Interviewer: The target is a ParB/RepB/Spo0J family partition protein from Actinomycetota.

Target sequence: MAPSERGAGRGLGALIPTGGQVGGGYREIAVASIVPNTHQPRSSFEEEPLDALADSIGRLGVLQPVLVRQIEPDRFELIAGERRWRAAKRAGLQAIPALVRSAQDQESLEEALVENLHREDLNPLEEAAAYLQLQQDFGLTQQAVATRVGRSRAAVTNATRLLQLPGEVQELIAARRLSAGHGRALAGVADASEQLSLARQVVGEGWSVRQLEEHLRSPGAAPEAGGASAAPKQVRQPDEAPSGAVASESALLELENLLAEYLSTTVRVEIGERKGRLTVEFADLDDLERIYHLVTR

Starting binder: MSEREREREELAEGLLEALFEMLKEILEESGLPDIEITIDMREHEDNSFTLTIEFEPPEDSDGVLDFVYALVAAVKKKR

This is the structural model for those sequences.
């Protein structure tokens, strides 16, 4: 069995700040070096079975880092993420990702998490987990997250929905059996059992994202043929291009190209189930002035 | 406030008004006056801007594609 060391072994954790100082940062920390926060006992941990979380963590790893502070050179106290830490222990993980908070510098931890998003080997679930952590642990709004990471607000919202999918669906996304586009389409389905059933059908029959979206619009109509577009790993898709017929995709591309040429800037056109969205990017004031004069002619 | 900041606000307001009028004209000429349009512009911290136009046809209509085709035609006329 050849070792399949993932590039994640050299992530931000490998750039740990020089030891001994009260520096923060994103890094991998031994599970055994973490102690729980004993000053705030939690007696209501019965809501979800820890075993299910541990099983998910064993298959996907810990996607959302725990938040800790260093209390001794090799000991860290949990600030947040006790369920994840307990589940990681139960799953037998030796190390988990952590954000080490110094007493003084929340901003540097936020920056470390944002820098982690620049890794080229980041899968869609890891990206979503980072967005969620910026909101939950650092108090950013979805708009602030989008600004900080250079994405649209809708892209941030849609990415975090992937984490609400059933664990088996998330595993299929991590294994590249489903694309992020498939995951976004499935996130629109209200019933988790239906989400899982559709995901299995998409994988088993080789549906494209378009075929899945068409099925969701007309549940009684079976897709004509199995498309195999789920095979490639993730492309950096334009923001959430909703699907339609092939002819409508061609018209969207034509509109994007015409507007981009006319305005000399980046244009995206998206067609959803009942809405369309057109997005135009302006680089600066000169760009805005130029486009204003083009439009007002 | 600086002269450039005032200029940005005036241009952004002017662009939004001009776009709204242009889109209404396109919709009327194309027989699609019932499509609801929302226009928003956001300024980012790096002084870039994002303009977002959402359009929603009436509930019984598949007018989104019709509007896309109308926009294509209008842009071709302006060149």
């Amino acid at each position: 069995m050849a070792p399949s060391e993932r590039g994640a072994g050299r992530g931000l954790g490998a750039l740990i700040p020089t030891g001994g100082q009260v520096g923060g940062g994103y890094r991998e920390i031994a599970v055994a070096s973490i102690v729980p926060n004993t000053h705030q006992p939690r007696s209501s941990f019965e809501e979800e079975p820890l075993d299910a979380l541990a099983d998910s963590i064993g298959r996907l790893g810990v996607l959302q880092p725990v938040l800790v502070r260093q209390i001794e050179p090799d000991r860290f106290e949990l600030i947040a993420g006790e369920r994840r830490w307990r589940a990681a222990k139960r799953a037998g993980l030796q190390a988990i990702p952590a954000l080490v908070r110094s007493a003084q510098d929340q901003e540097s931890l936020e920056e470390a998490l944002v820098e982690n998003l620049h890794r080229e080997d980041l899968n869609p679930l890891e990206e979503a987990a980072a967005y969620l952590q910026l909101q939950q642990d650092f108090g950013l709004t979805q708009q602030a997250v989008a600004t900080r990471v250079g994405r649209s607000r809708a892209a941030v919202t849609n990415a975090t929905r992937l984490l609400q999918l059933p664990g088996e669906v998330q595993e299929l996304i991590a294994a590249r059996r489903l694309s992020a586009g498939h995951g976004r389409a499935l996130a629109g389905v209200a019933d988790a059992s239906e989400q899982l059933s559709l995901a299995r059908q998409v994988v088993g029959e080789g549906w494209s994202v378009r075929q899945l979206e068409e099925h969701l619009r007309s549940p009684g109509a079976a897709p004509e043929a199995g498309g195999a577009s789920a095979a490639p790993k993730q492309v950096r898709q334009p923001d959430e291009a909703p699907s339609g017929a092939v002819a409508s995709e061609s018209a969207l591309l034509e509109l994007e190209n015409l507007l981009a040429e006319y305005l000399s800037t980046t244009v995206r056109v998206e067609i959803g189930e009942r809405k369309g969205r057109l997005t135009v990017e302006f680089a600066d004031l000169d760009d805005l002035e130029r486009i204003y004069h083009l439009v007002t002619r | 406030m600086s002269e450039r900041e005032r200029e940005r606000e005036e241009l952004a307001e002017g662009l939004l008004e001009a776009l709204f009028e242009m889109l209404k004209e396109i919709l009327e000429e194309s027989g699609l006056p019932d499509i609801e349009i929302t226009i928003d512009m956001r300024e980012h911290e790096d002084n870039s801007f994002t303009l977002t136009i959402e359009f929603e046809p009436p509930e019984d209509s598949d007018g989104v594609l019709d509007f896309v085709y109308a926009l294509v035609a209008a842009v071709k006329k302006k060149r």

Designer: Every structure here is predicted, and every verdict on binding is computed from those structures, not measured.

Interviewer: The first design puts leucine in place of the binder's Glu54 and Val64, and isoleucine in place of Leu71. On the target, Glu54 pairs with Arg277, Val64 touches Ile271 and Lys275, and Leu71 meets Leu255.

Designer: Predicted binding is essentially unchanged, so the starting binder remains the parent, the design we build on. Leu54 loses the salt bridge, Leu64 adds target Arg274, and Ile71 only grazes the target. Gains and losses may cancel.

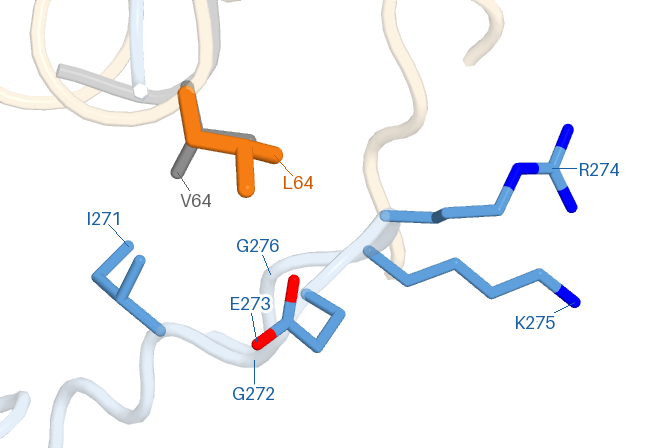
Leucine in place of Val64 near target Ile271, Arg274 and Lys275, with the old side chain gray, the new orange and the target blue. In every panel, a dashed line is a polar contact in that particular model; only those that persist from model to model count as bonds in the text.

Interviewer: What about glycine in place of Arg4, valine in place of Leu11 and arginine in place of Val68? Arg4 has no steady partner, Leu11 lies against target Leu285, Leu288, Glu289 and Tyr292, and Val68 against Ala251, Leu252 and Leu255.

Designer: It is far less likely to bind, by the model, and no reliable pose emerges. Shrinking Leu11 or forcing a charge among leucines could each spoil hydrophobic packing.

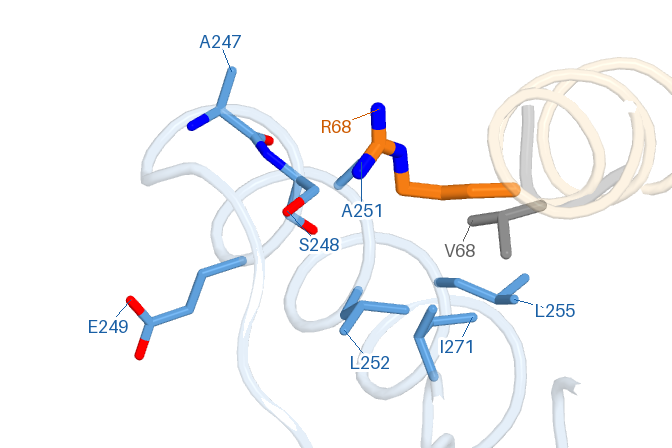
Arginine in place of Val68, overlaid on the earlier pose near target Ala251, Leu252 and Leu255.

Interviewer: And lysine in place of Arg8, which touches target Leu285, with leucine in place of Phe55, which rests on target Gly276 and Arg277?

Designer: Predicted affinity holds about level, and the parent stays. Lys8 still reaches Leu285. Leu55 loses the ring's packing but keeps the backbone hydrogen bond to Gly276, which may suffice.

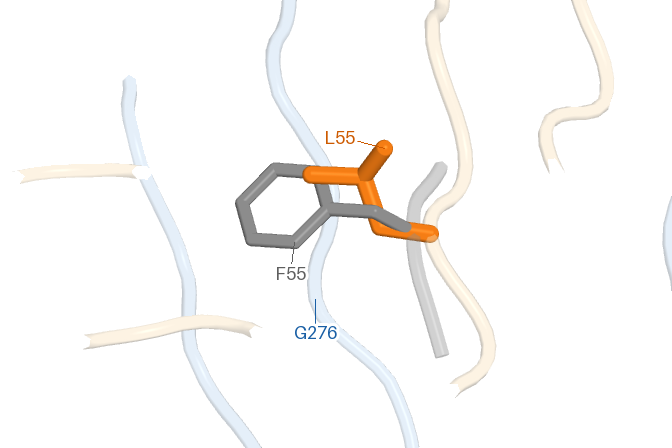
Leucine in place of Phe55, beside target Gly276.

Interviewer: Now threonine in place of Ala12, which brushes target Leu288, and glycine in place of Glu59, whose backbone bonds to target Arg274.

Designer: They are expected neither to help nor to hurt, and aren't kept. Both contacts persist, and a backbone bond needs no glutamate side chain.

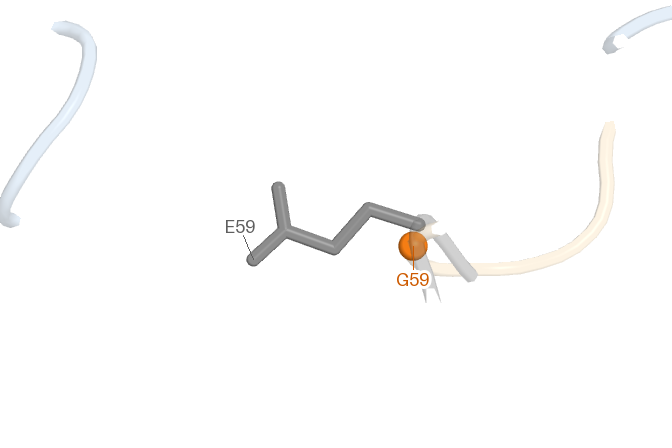
Glycine in place of Glu59, with no target residue close enough to draw.

Interviewer: Suppose we put lysine in place of Asn47, which skims target Ala283 and Asp284, and tryptophan in place of Phe55, the strand residue over Gly276 and Arg277?

Designer: Predicted binding is improved, and this becomes the parent. Lys47 stays peripheral, while Trp55 also reaches target Ile271 and Leu278. The larger ring plausibly covers more hydrophobic surface, though the changes aren't separated.

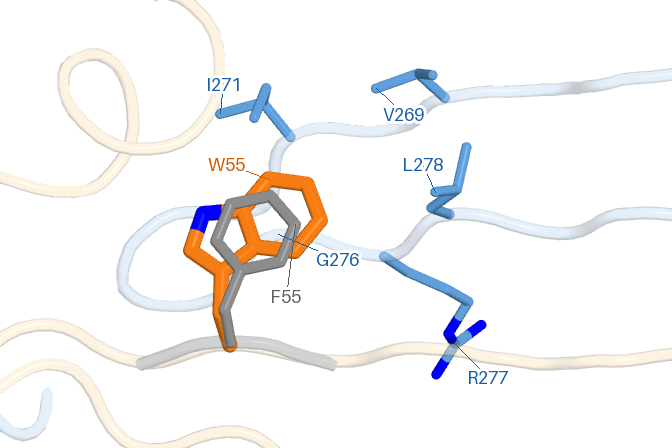
Tryptophan in place of Phe55, among target Ile271, Gly276, Arg277 and Leu278.

Interviewer: Next come asparagine in place of Thr52, tryptophan in place of Val72 and arginine in place of Lys76. Thr52 touches target Arg277, Val72 meets Glu254, Leu255 and Leu258, and Lys76 pairs with Glu254.

Designer: The model sees little difference in binding, so the parent stands. Asn52 hydrogen-bonds to target Thr279 instead. Trp72 and Arg76 keep the old partners, so their extra bulk seems to add little.

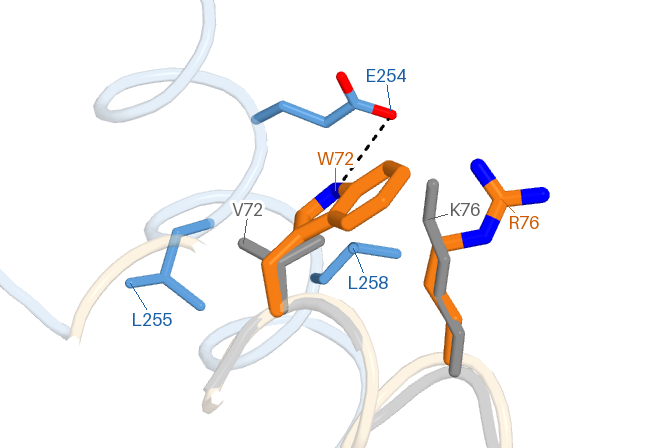
Tryptophan in place of Val72 and arginine in place of Lys76, facing target Glu254, Leu255 and Leu258.

Interviewer: How about aspartate in place of Glu17, phenylalanine in place of Thr38 and valine in place of Pro57? Only Pro57 has a steady contact, a backbone bond to target Arg274.

Designer: Predicted affinity increases, and all three carry forward. Asp17 and Phe38 stay off the interface, while Val57 lies against Arg274 and bonds backbone to backbone. Unlike proline, valine has an amide hydrogen to donate, which may extend the strand pairing.

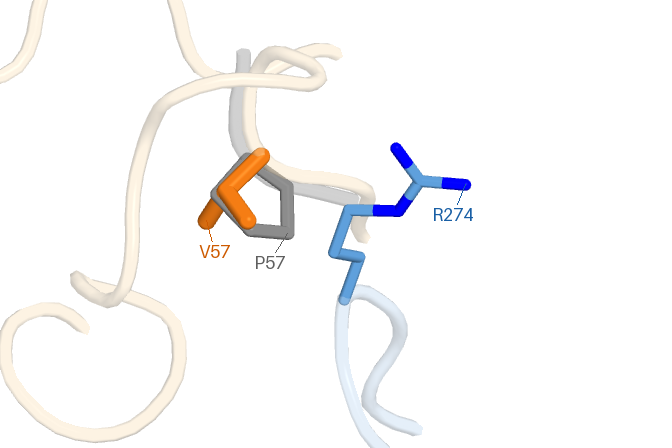
Valine in place of Pro57, next to target Arg274.

Interviewer: Then phenylalanine in place of both Glu29 and Ile53, and leucine in place of Trp55? Glu29 has no lasting contact, Ile53 sits on target Leu278, and Trp55 covers Ile271, Gly276 and Arg277.

Designer: This is expected to reduce affinity sharply, and is dropped. Phe29 stays clear, Phe53 keeps Leu278, and Leu55 retains only Gly276. Leucine was tolerated there before, so crowding by Phe53 may add to the loss of tryptophan's reach.

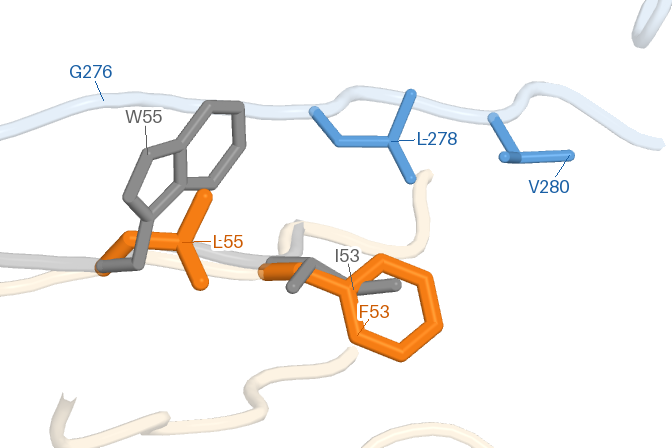
Leucine in place of Trp55 and phenylalanine in place of Ile53, near target Gly276, Leu278 and Val280.

Interviewer: Consider arginine in place of Glu7 and Lys78, with leucine in place of Val64. On the target, Glu7 grazes Leu285, Lys78 touches Tyr262, and Val64 meets Ile271, Arg274 and Lys275.

Designer: By the model it is more likely to bind, making it the new parent. Arg7 rests on Leu285 and forms salt bridges with target Asp286 and Glu289. Arg78 hydrogen-bonds to Tyr262 and the target backbone at Leu294 and Val295. Leu64 keeps the same partners, so matching that acidic patch is an appealing, though unproven, explanation.

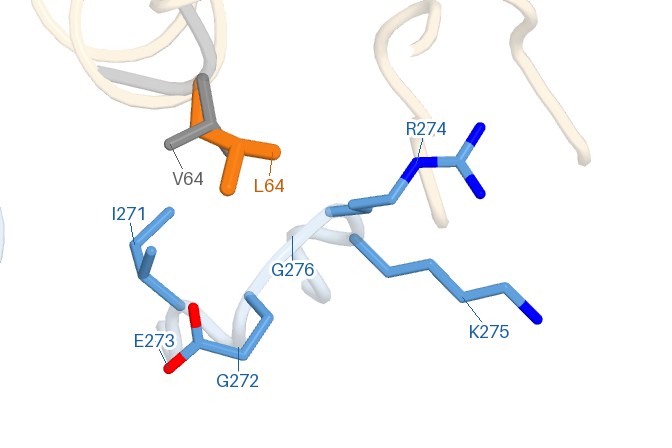
Leucine in place of Val64, alongside target Ile271, Arg274 and Lys275.

Interviewer: What of leucine in place of Phe38, phenylalanine in place of Asp40 and glycine in place of Lys76? Only Lys76 engages the target, at Glu254 and Leu258.

Designer: Predicted binding is about the same, and we keep the parent. None of the new residues holds a contact, suggesting that the Glu254 salt bridge is dispensable.

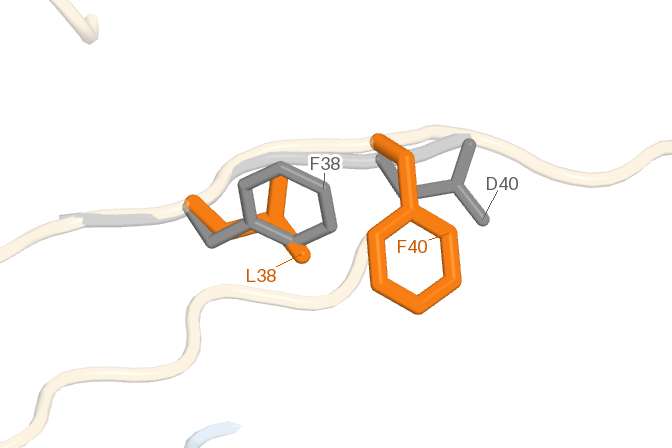
Leucine in place of Phe38 and phenylalanine in place of Asp40, with no target residue within drawing range.

Interviewer: Take asparagine in place of Arg42, lysine in place of Arg78 and alanine in place of Arg79. Arg42 has no steady partner, Arg78 bonds to target Tyr262, Leu294 and Val295, and Arg79 brushes the helix carrying Tyr262.

Designer: Expected affinity hardly moves, so the parent remains. The pose shifts, Asn42 bonds to target Asn37, and Ala79 barely reaches Tyr262. Lys78 bonds to the target backbone at Val295 and Arg297, so either basic residue seems to serve.

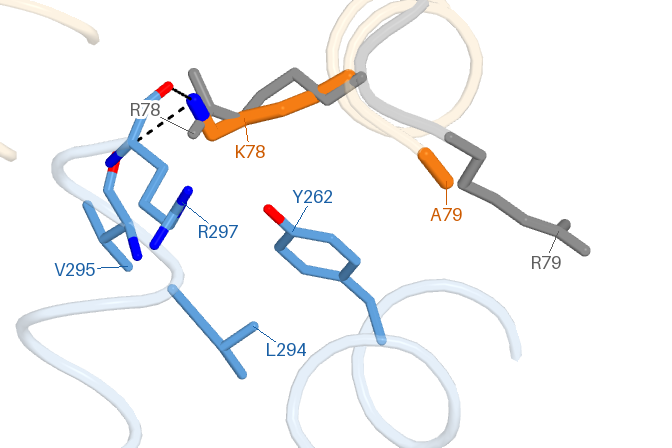
Lysine in place of Arg78 and alanine in place of Arg79, near target Tyr262, Val295 and Arg297.

Interviewer: And tyrosine in place of His44, which has no regular contact, with alanine in place of Phe49, which nestles against target Phe282, Asp284, Leu285 and Leu288?

Designer: The pair is expected to hurt, and is set aside. Ala49 keeps only Phe282, while Tyr44 meets target Glu213, Glu214 and Arg217 in a shifted pose. Either lost packing or that new encounter could be responsible.

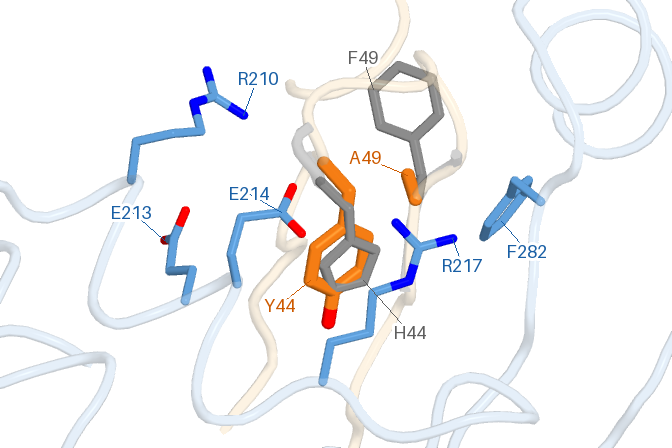
Alanine in place of Phe49 and tyrosine in place of His44, with target Phe282, Glu213, Glu214 and Arg217.

Interviewer: What about serine in place of that same Phe49, with arginine in place of Lys76, the partner of target Glu254?

Designer: Predicted binding is roughly unchanged, leaving the parent in place. Arg76 preserves the salt bridge. Ser49, like alanine, keeps only Phe282, backbone bond included, so losing the ring probably doesn't explain the previous drop by itself.

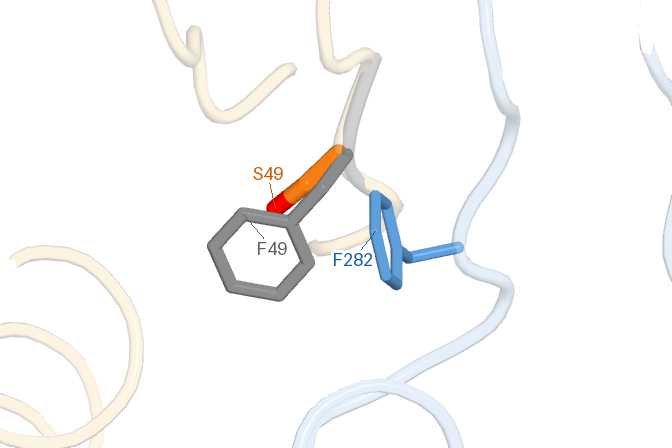
Serine in place of Phe49, against target Phe282.

Interviewer: Now phenylalanine in place of Lys47, leucine in place of Ile53 and threonine in place of Val68. Lys47 skims target Ala283 to Leu285, Ile53 sits on Leu278, and Val68 touches Ala251, Leu252 and Leu255.

Designer: Predicted affinity decreases steeply. Phe47 remains marginal, Leu53 keeps its backbone bond but no longer presses on Leu278, and Thr68 retains only Leu255. Poorer fit and a hydroxyl on a hydrophobic face may both contribute.

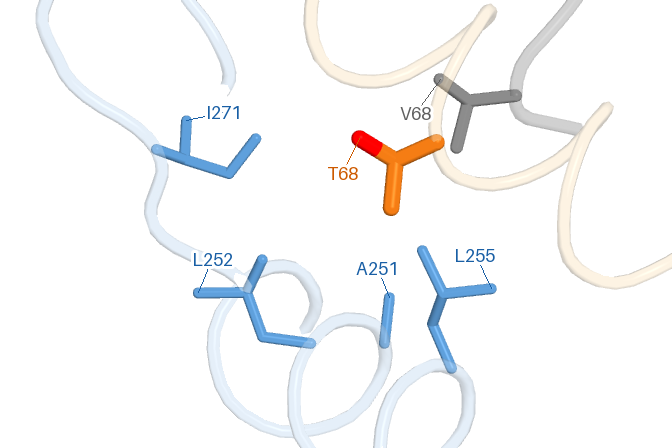
Threonine in place of Val68, near target Ala251, Leu252 and Leu255.

Interviewer: Which design comes out best?

Designer: The standing parent, which the model finds far more likely to bind than the start. It carries Arg7, Asp17, Phe38, Lys47, Trp55, Val57, Leu64 and Arg78.

Its sequence: MSERERRREELAEGLLDALFEMLKEILEESGLPDIEIFIDMREHEDKSFTLTIEWEVPEDSDGLLDFVYALVAAVKKRR

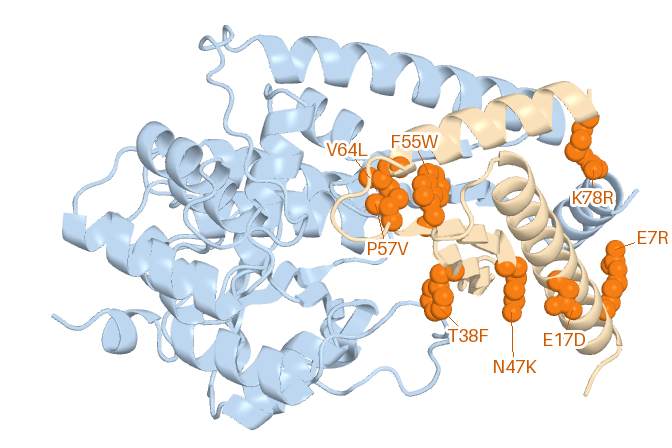
The whole final complex, with the target pale blue, the binder pale orange and changed side chains as orange spheres.

Interviewer: So what does this target want?

Designer: The predictions favor a binder strand, residues 49 to 57, pairing with the target's backbone from Phe282 to Arg274, with tryptophan at 55 and valine rather than proline at 57. Flanking helices supply hydrophobic side chains: Leu11 and Leu15 near target Tyr292, and Val68, Val72 and Val75 along target Leu255 and Leu258. Arginine at 7 suits the target's acidic patch, and a basic residue at 78 suits the end of its chain. Positions 72 and 76 look tolerant.

They disfavor designs that replace Ile53, shrink Leu11 or put polar or charged groups at 68, although each of those changes appears only alongside others.